# Substitutions in a nanobody against a MATH domain protein

A tyrosine sits in a loop just past a strand of the target, a MATH domain-containing protein from Caenorhabditis tropicalis. Its ring offers a nonpolar face, and its hydroxyl can form hydrogen bonds.

Target: MDKGEWKSSLMKYHFNIPLNVIIDHRNDHLDVWFYCKRNSSIPWSVQCAFQIQIVHPSGKTKSEEQEMVFKTPQGYCWYHFMKWEEMKKEYLVGDQLTVSVNVVINKITGICVNSCSTPYLVSWKKPKFFFLN

Starting nanobody: QVQLVESGGGLVQAGGSLRLSCTASGYTLSKFSMAWYRQAPGKERELVAAIQSNGSTNYADSVKGRFTISRDNTKNTVSLQMDSLKPEDTAVYYCNAPEVIFDDDDLYNFWGQGTQVTVSS

In silico complex, binder last:
Amino acid sequence: MDKGEWKSSLMKYHFNIPLNVIIDHRNDHLDVWFYCKRNSSIPWSVQCAFQIQIVHPSGKTKSEEQEMVFKTPQGYCWYHFMKWEEMKKEYLVGDQLTVSVNVVINKITGICVNSCSTPYLVSWKKPKFFFLN
Amino acid sequence: QVQLVESGGGLVQAGGSLRLSCTASGYTLSKFSMAWYRQAPGKERELVAAIQSNGSTNYADSVKGRFTISRDNTKNTVSLQMDSLKPEDTAVYYCNAPEVIFDDDDLYNFWGQGTQVTVSS
Repeated sequence: MDKGEWKSSLMKYHFNIPLNVIIDHRNDHLDVWFYCKRNSSIPWSVQCAFQIQIVHPSGKTKSEEQEMVFKTPQGYCWYHFMKWEEMKKEYLVGDQLTVSVNVVINKITGICVNSCSTPYLVSWKKPKFFFLN
Repeated sequence: QVQLVESGGGLVQAGGSLRLSCTASGYTLSKFSMAWYRQAPGKERELVAAIQSNGSTNYADSVKGRFTISRDNTKNTVSLQMDSLKPEDTAVYYCNAPEVIFDDDDLYNFWGQGTQVTVSS
């Protein structure tokens, strides 16, 4: 039985595409998930490039990146992103972990506002966020 | 209820092969990430291999090139092919499946009971 479950930070982006970053404590490590929660019976897709950085107080980062095409509610996990004790000892400031998320949506189909026949390339910059546990 | 049942463990000589299987009920493996972990006596449980919802795979450095994780969506089964086995691969192997609960974004872990793999020298 896994013992170290931990609550995630939720971040949503616009265009009715609910994208989340989830940080989870498992087996003495921090696992990081990038998750698309969009659920629709009408066929859709989101081609998404994403980068997750955990930011040390010195400004250095530990970074991972991935690209996926989401067509259902699903996620990607970087298992063992960082040891939990390393994160607690070196990365927290006042019980806060700084996580930087870069997301580029390269292509959307089946998701539109009032004009549904025109799939277009959409790109936007990530917000920076802080996260408390 | 989600249940994970492992099979395929046993005793094998060094250099041999085993194939572990994990069959899920109450959980659709093709929608979610699945992983194999192992725990040797006196050691921490460690990740061995994972298969993502998009089909990409991840391996511990100690098993790369020797182990292969795969998924059969028609049987709702994830397998671990273990080749070129070494005595240090001796451990209890656990199948792990998270389930995402959308109402507060918690991940719940589901674990099988484990299957013993013993590699004799």

The structures here are computed, and every verdict rests on a prediction about the interface, with no affinity measured. Numbering is sequential along each chain, without antibody conventions. Each mutant is made from, and compared with, the best design so far: the incumbent.

## Ser56Arg

Binder Ser56, in CDR2, grazes target Tyr76. With Ser56Arg introduced, predicted affinity falls sharply. The model cannot place the mutant reliably, perhaps because a long, charged side chain has no room here.

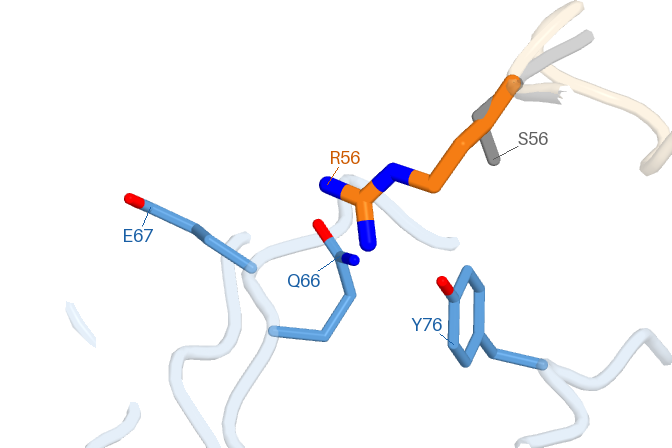
Ser56Arg is overlaid on the incumbent's pose near target Gln66, Glu67 and Tyr76, with the old side chain gray, the new one orange and target residues blue. In every panel, a dashed line is a polar contact in that particular model; the discussion ignores those that don't recur across predictions.

## Tyr108Leu

Binder Tyr108, in CDR3, makes no lasting contact. The Tyr108Leu mutant's predicted engagement remains steady. Leucine finds no partner either, suggesting that this side chain contributes little.

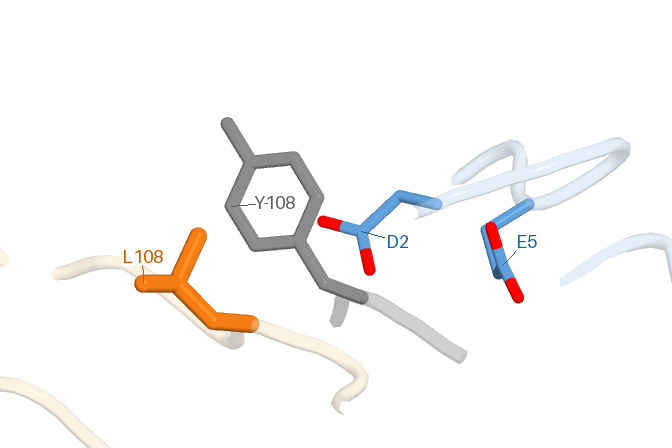
Tyr108Leu is shown with target Asp2 and Glu5.

## Ala50Tyr, Gln52Asn and Leu107Ile

In CDR2, Ala50 touches target Tyr79, the loop tyrosine, while Gln52 lies against target Tyr76 and hydrogen-bonds to the backbone of target Cys77. CDR3's Leu107 covers target Ile22, Asp24 and Trp33. Consider these substitutions together, which improve predicted binding and give a new incumbent.

All three positions keep their partners. Binder Ser33 moves from target Trp33 to Tyr79, which binder Tyr37 also reaches, and binder Ser56 hydrogen-bonds to target Tyr76. Fuller enclosure of Tyr79 may help, but no single substitution can take the credit.

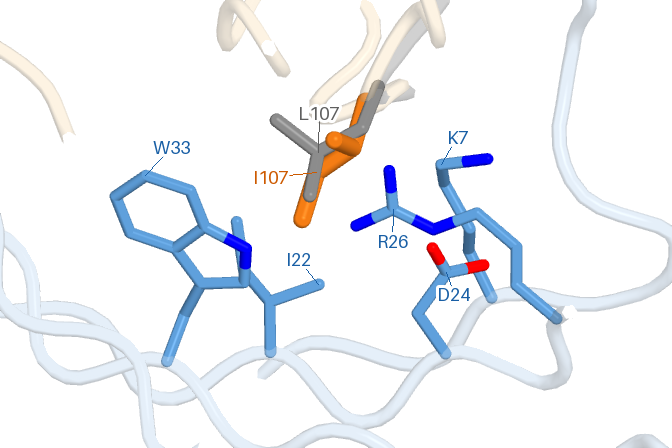
Leu107Ile is shown with target Ile22, Asp24, Arg26 and Trp33.

## Tyr50Leu

Binder Tyr50 now rests against target Tyr79. The binder bearing Tyr50Leu is predicted to underperform the incumbent badly. No dependable binding mode emerges; branched leucine may be a poor replacement for a flat ring.

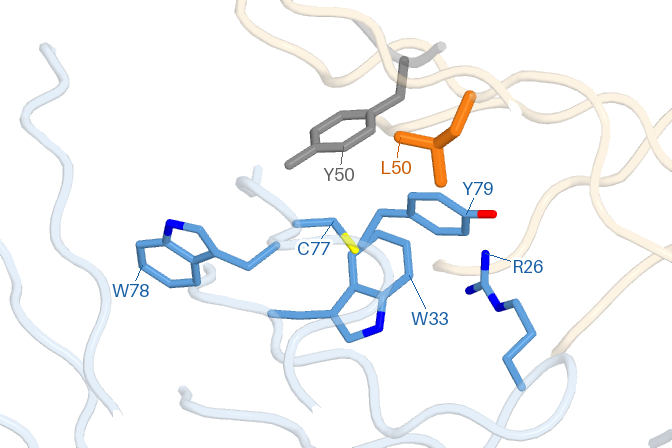
Tyr50Leu is shown with target Trp33, Cys77, Trp78 and Tyr79.

## Tyr50Phe and Phe102Gly

Binder Tyr50 meets target Tyr79. CDR3's Phe102 touches target Tyr35, Lys37 and Pro73, and its backbone hydrogen-bonds to that lysine. With Tyr50Phe and Phe102Gly introduced, predicted affinity falls.

The pose shifts, and Gly102 only brushes Lys37. Phe50 touches target Cys77 and Tyr79, but binder Ser33 and Ala35 lose Tyr79. Either substitution could be responsible.

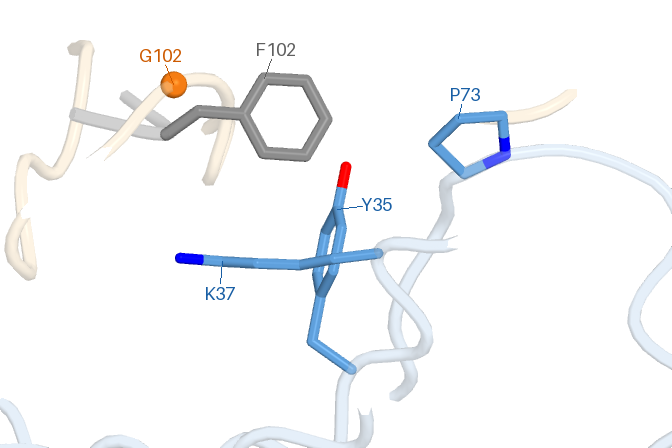
Phe102Gly is shown with target Tyr35, Lys37 and Pro73.

## Asn52Gly

Binder Asn52 lies against target Tyr76 and hydrogen-bonds to the backbone of target Cys77. The Asn52Gly mutant's predicted engagement fades drastically. Its placement becomes uncertain, plausibly because glycine lacks the amide with which both glutamine and asparagine hold this strand.

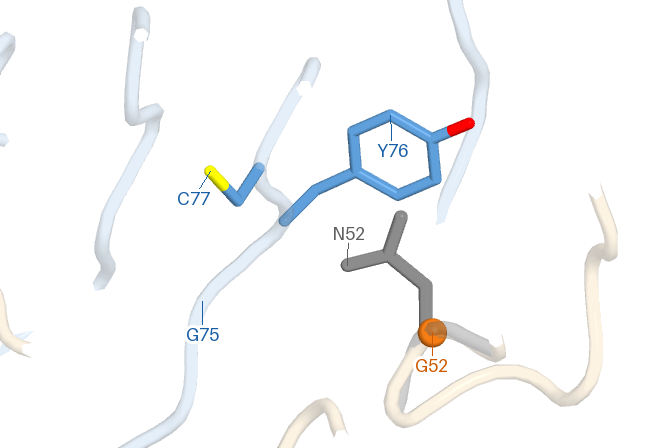
Asn52Gly is overlaid on the incumbent's pose beside target Gly75, Tyr76 and Cys77.

## Phe102Tyr

Binder Phe102 contacts target Tyr35, Lys37 and Pro73. Consider Phe102Tyr, which tends to leave predicted binding alone. Tyrosine keeps only the packing and backbone hydrogen bond with Lys37, so the other contacts may be dispensable.

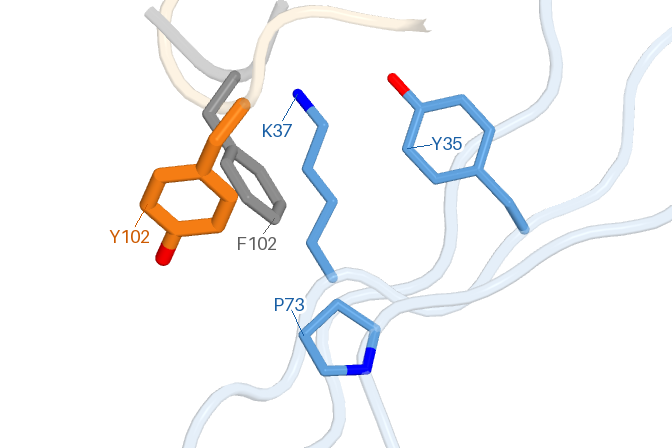
Phe102Tyr is shown with target Tyr35, Lys37 and Pro73.

## Lys31Tyr and Tyr50Leu

CDR1's Lys31 skims target Pro73, Gln74 and Gly75, while binder Tyr50 meets target Tyr79. The binder bearing both substitutions is predicted to fall far short of the incumbent. The model settles on no convincing complex, as with Tyr50Leu alone, so we learn little about Lys31Tyr.

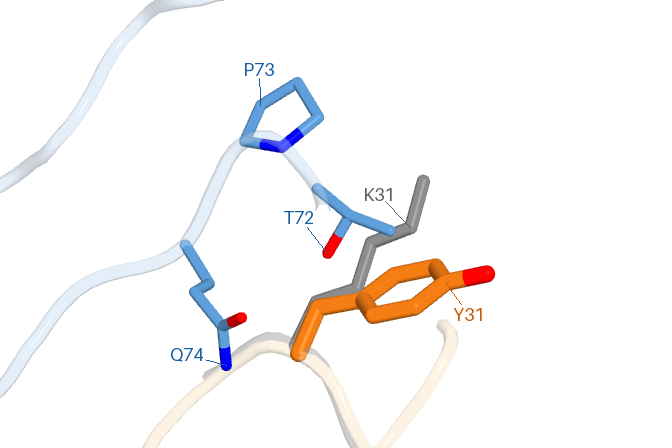
Lys31Tyr is overlaid on the incumbent's pose near target Thr72, Pro73 and Gln74.

## Tyr50Phe and Asn109Gly

Binder Tyr50 touches target Tyr79, and CDR3's Asn109 touches and hydrogen-bonds to target Asp2 and Arg26. With Tyr50Phe and Asn109Gly introduced, predicted affinity drops.

Gly109 keeps only the backbone bond to Asp2. Phe50 adds target Cys77, while binder Ser33 and Ala35 again lose Tyr79. That repetition casts suspicion on Phe50 without clearing Gly109.

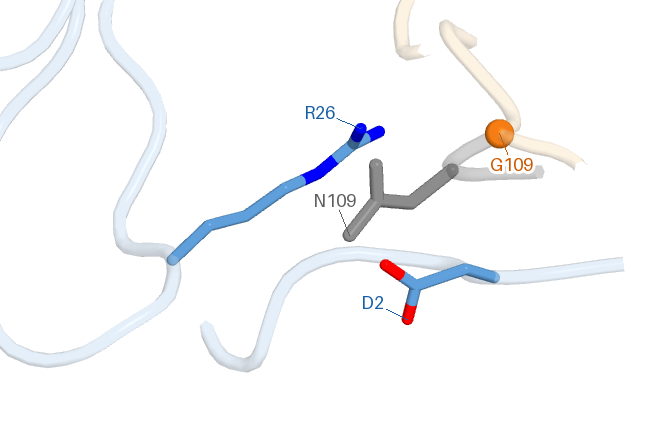
Asn109Gly is shown with target Asp2 and Arg26.

## Ser33Ala and Asp104Asn

CDR1's Ser33 touches and hydrogen-bonds to target Tyr79, whereas CDR3's Asp104 has no regular partner. This mutant's predicted engagement intensifies, and it becomes the incumbent.

Ala33 still touches Tyr79, and Asn104 remains unpartnered. Binder Trp111 gains a hydrogen bond to target Asp2, while binder Ser53 loses one to target Gln74. A less polar neighbor for Tyr79 or the removal of a negative charge could explain the gain.

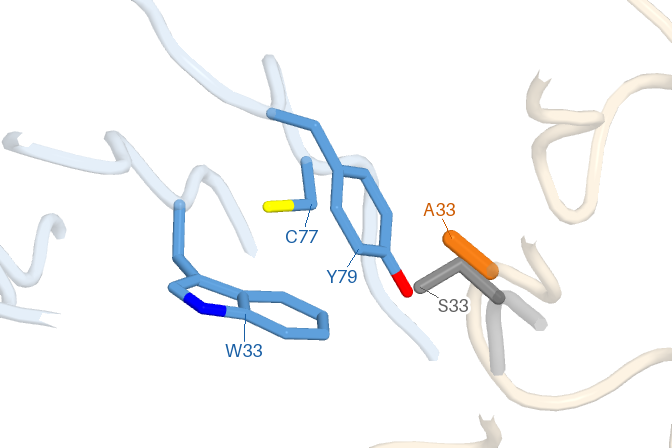
Ser33Ala is shown with target Trp33, Cys77 and Tyr79.

## Tyr50Phe

Binder Tyr50 still leans on target Tyr79. Consider Tyr50Phe alone, which greatly worsens predicted binding. The ring keeps that contact, but binder Ala33 and Ala35 lose theirs with Tyr79. The hydroxyl may help seat the ring, although it shows no hydrogen bond to the target.

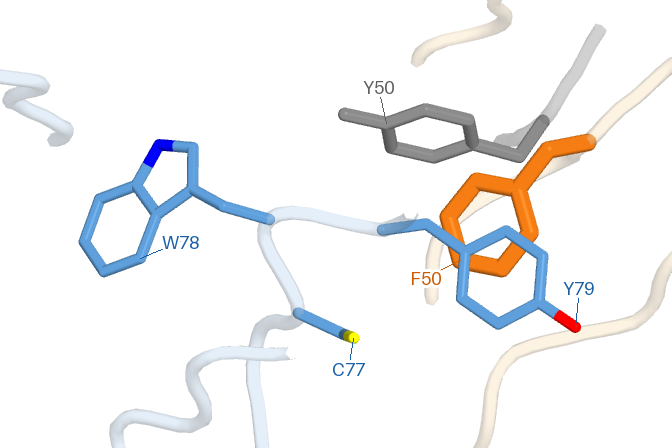
Tyr50Phe is shown with target Cys77, Trp78 and Tyr79.

## Tyr50Met

This substitution replaces the same binder ring beside target Tyr79 with a flexible chain. The binder bearing Tyr50Met is predicted to underperform the incumbent. Methionine also reaches Tyr79, so nonpolar contact alone seems insufficient. The contacts do not explain why it costs less than phenylalanine.

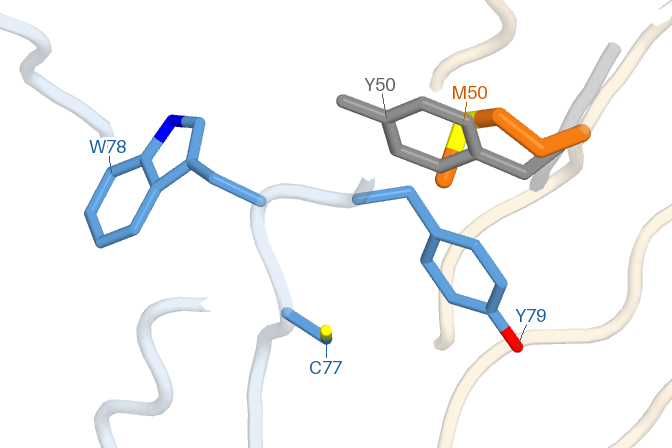
Tyr50Met is shown with target Cys77, Trp78 and Tyr79.

## Pro98Gln

CDR3's Pro98 sits against target Trp33 and Tyr79. With Pro98Gln introduced, predicted affinity rises greatly, and this mutant takes over as incumbent.

Glutamine keeps Tyr79 and hydrogen-bonds to target Asp31, which proline's side chain cannot do. CDR1 also rearranges: Ala33 gains contact with target Trp33 and a backbone bond to Tyr79, while backbone bonds to target Gln74 and Gly75 disappear. Both the new amide and a freer backbone may contribute.

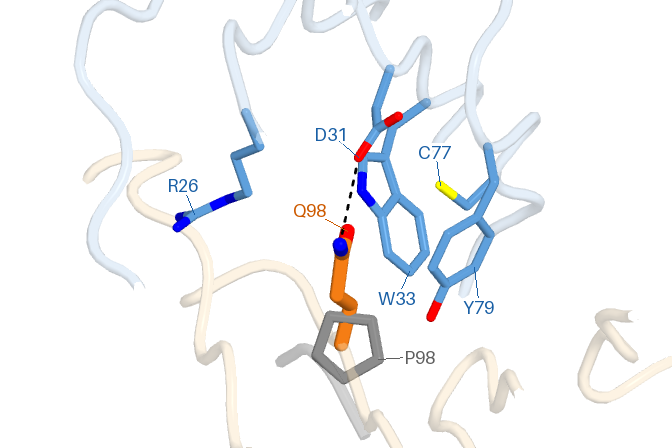
Pro98Gln is shown with target Asp31, Trp33 and Tyr79.

## Ser56Ile

Binder Ser56 now hydrogen-bonds to target Gln66 and Tyr76. The Ser56Ile mutant's predicted engagement fades steeply. The nanobody docks differently, with isoleucine against target Lys71. Taken with the arginine result, this suggests a position suited to a small, polar side chain.

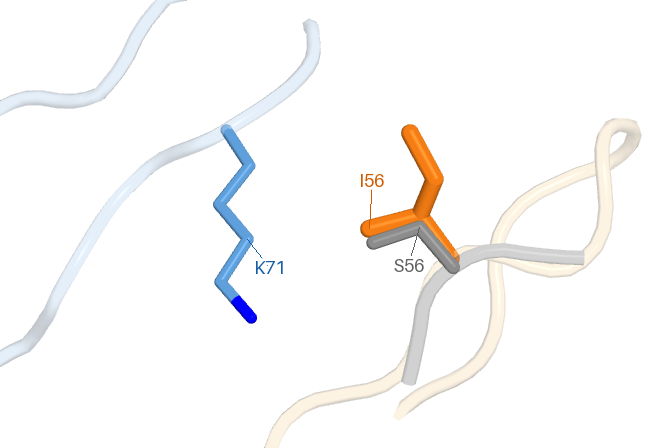
Ser56Ile is shown near target Lys71, with the incumbent overlaid on the mutant's pose.

## Val100Ile

CDR3's Val100 nestles among target Ile22, Trp33 and Tyr35. Consider Val100Ile, which leaves predicted binding about the same. Isoleucine keeps both aromatic partners but loses Ile22. Gains elsewhere in CDR3 may offset hydrogen bonds lost from CDR1 and CDR2.

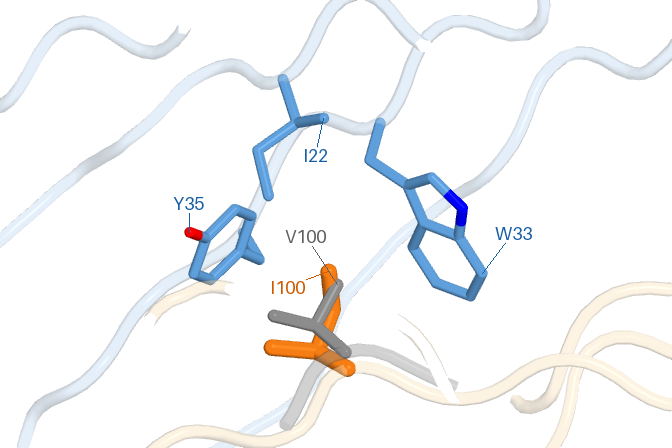
Val100Ile is shown with target Ile22, Trp33 and Tyr35.

## Ile107Arg

Binder Ile107 lies across target Asp24 and Arg26. The binder bearing Ile107Arg is predicted to trail the incumbent. Arginine forms a salt bridge with Asp24 but approaches the positive Arg26, and binder Phe102 loses its backbone bond to target Lys37. Repulsion and loop rearrangement may outweigh the new ion pair.

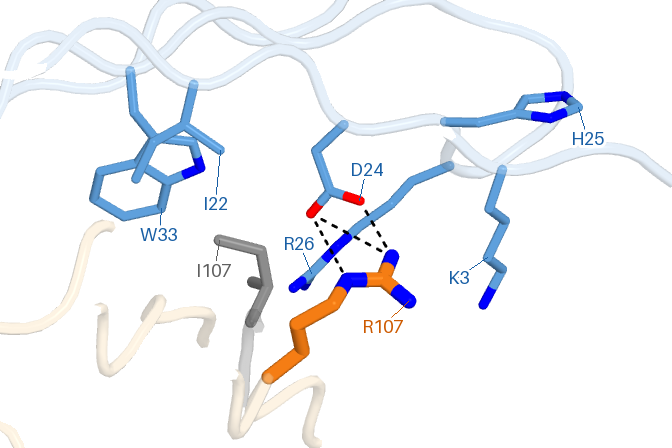
Ile107Arg is shown with target Ile22, Asp24, Arg26 and Trp33.

## What the target wants

The best design carries Ser33Ala, Ala50Tyr, Gln52Asn, Pro98Gln, Asp104Asn and Leu107Ile. It is predicted to bind far better than the start, with a confidently modelled interface.

Final nanobody: QVQLVESGGGLVQAGGSLRLSCTASGYTLSKFAMAWYRQAPGKERELVAYINSNGSTNYADSVKGRFTISRDNTKNTVSLQMDSLKPEDTAVYYCNAQEVIFDNDDIYNFWGQGTQVTVSS

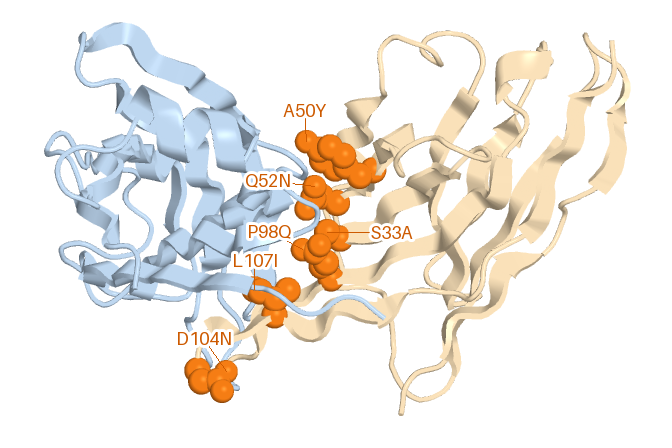
The final complex shows the target in pale blue and the binder in pale orange, with side chains that differ from the start as orange spheres.

The predictions favor surrounding target Tyr79 with small residues at binder positions 33 and 35, tyrosine at 50, and glutamine at 98, which also reaches target Asp31. Along the target strand bearing Tyr76 and Cys77, they favor an amide at binder position 52 and serine at 56.

In CDR3, they accept valine or isoleucine at 100 against target Trp33 and Tyr35, and phenylalanine or tyrosine at 102 against target Lys37. An uncharged, aliphatic residue appears to suit 107, between opposite target charges. They argue against leucine, phenylalanine or methionine at binder position 50, glycine at 52, bulky residues at 56 and arginine at 107.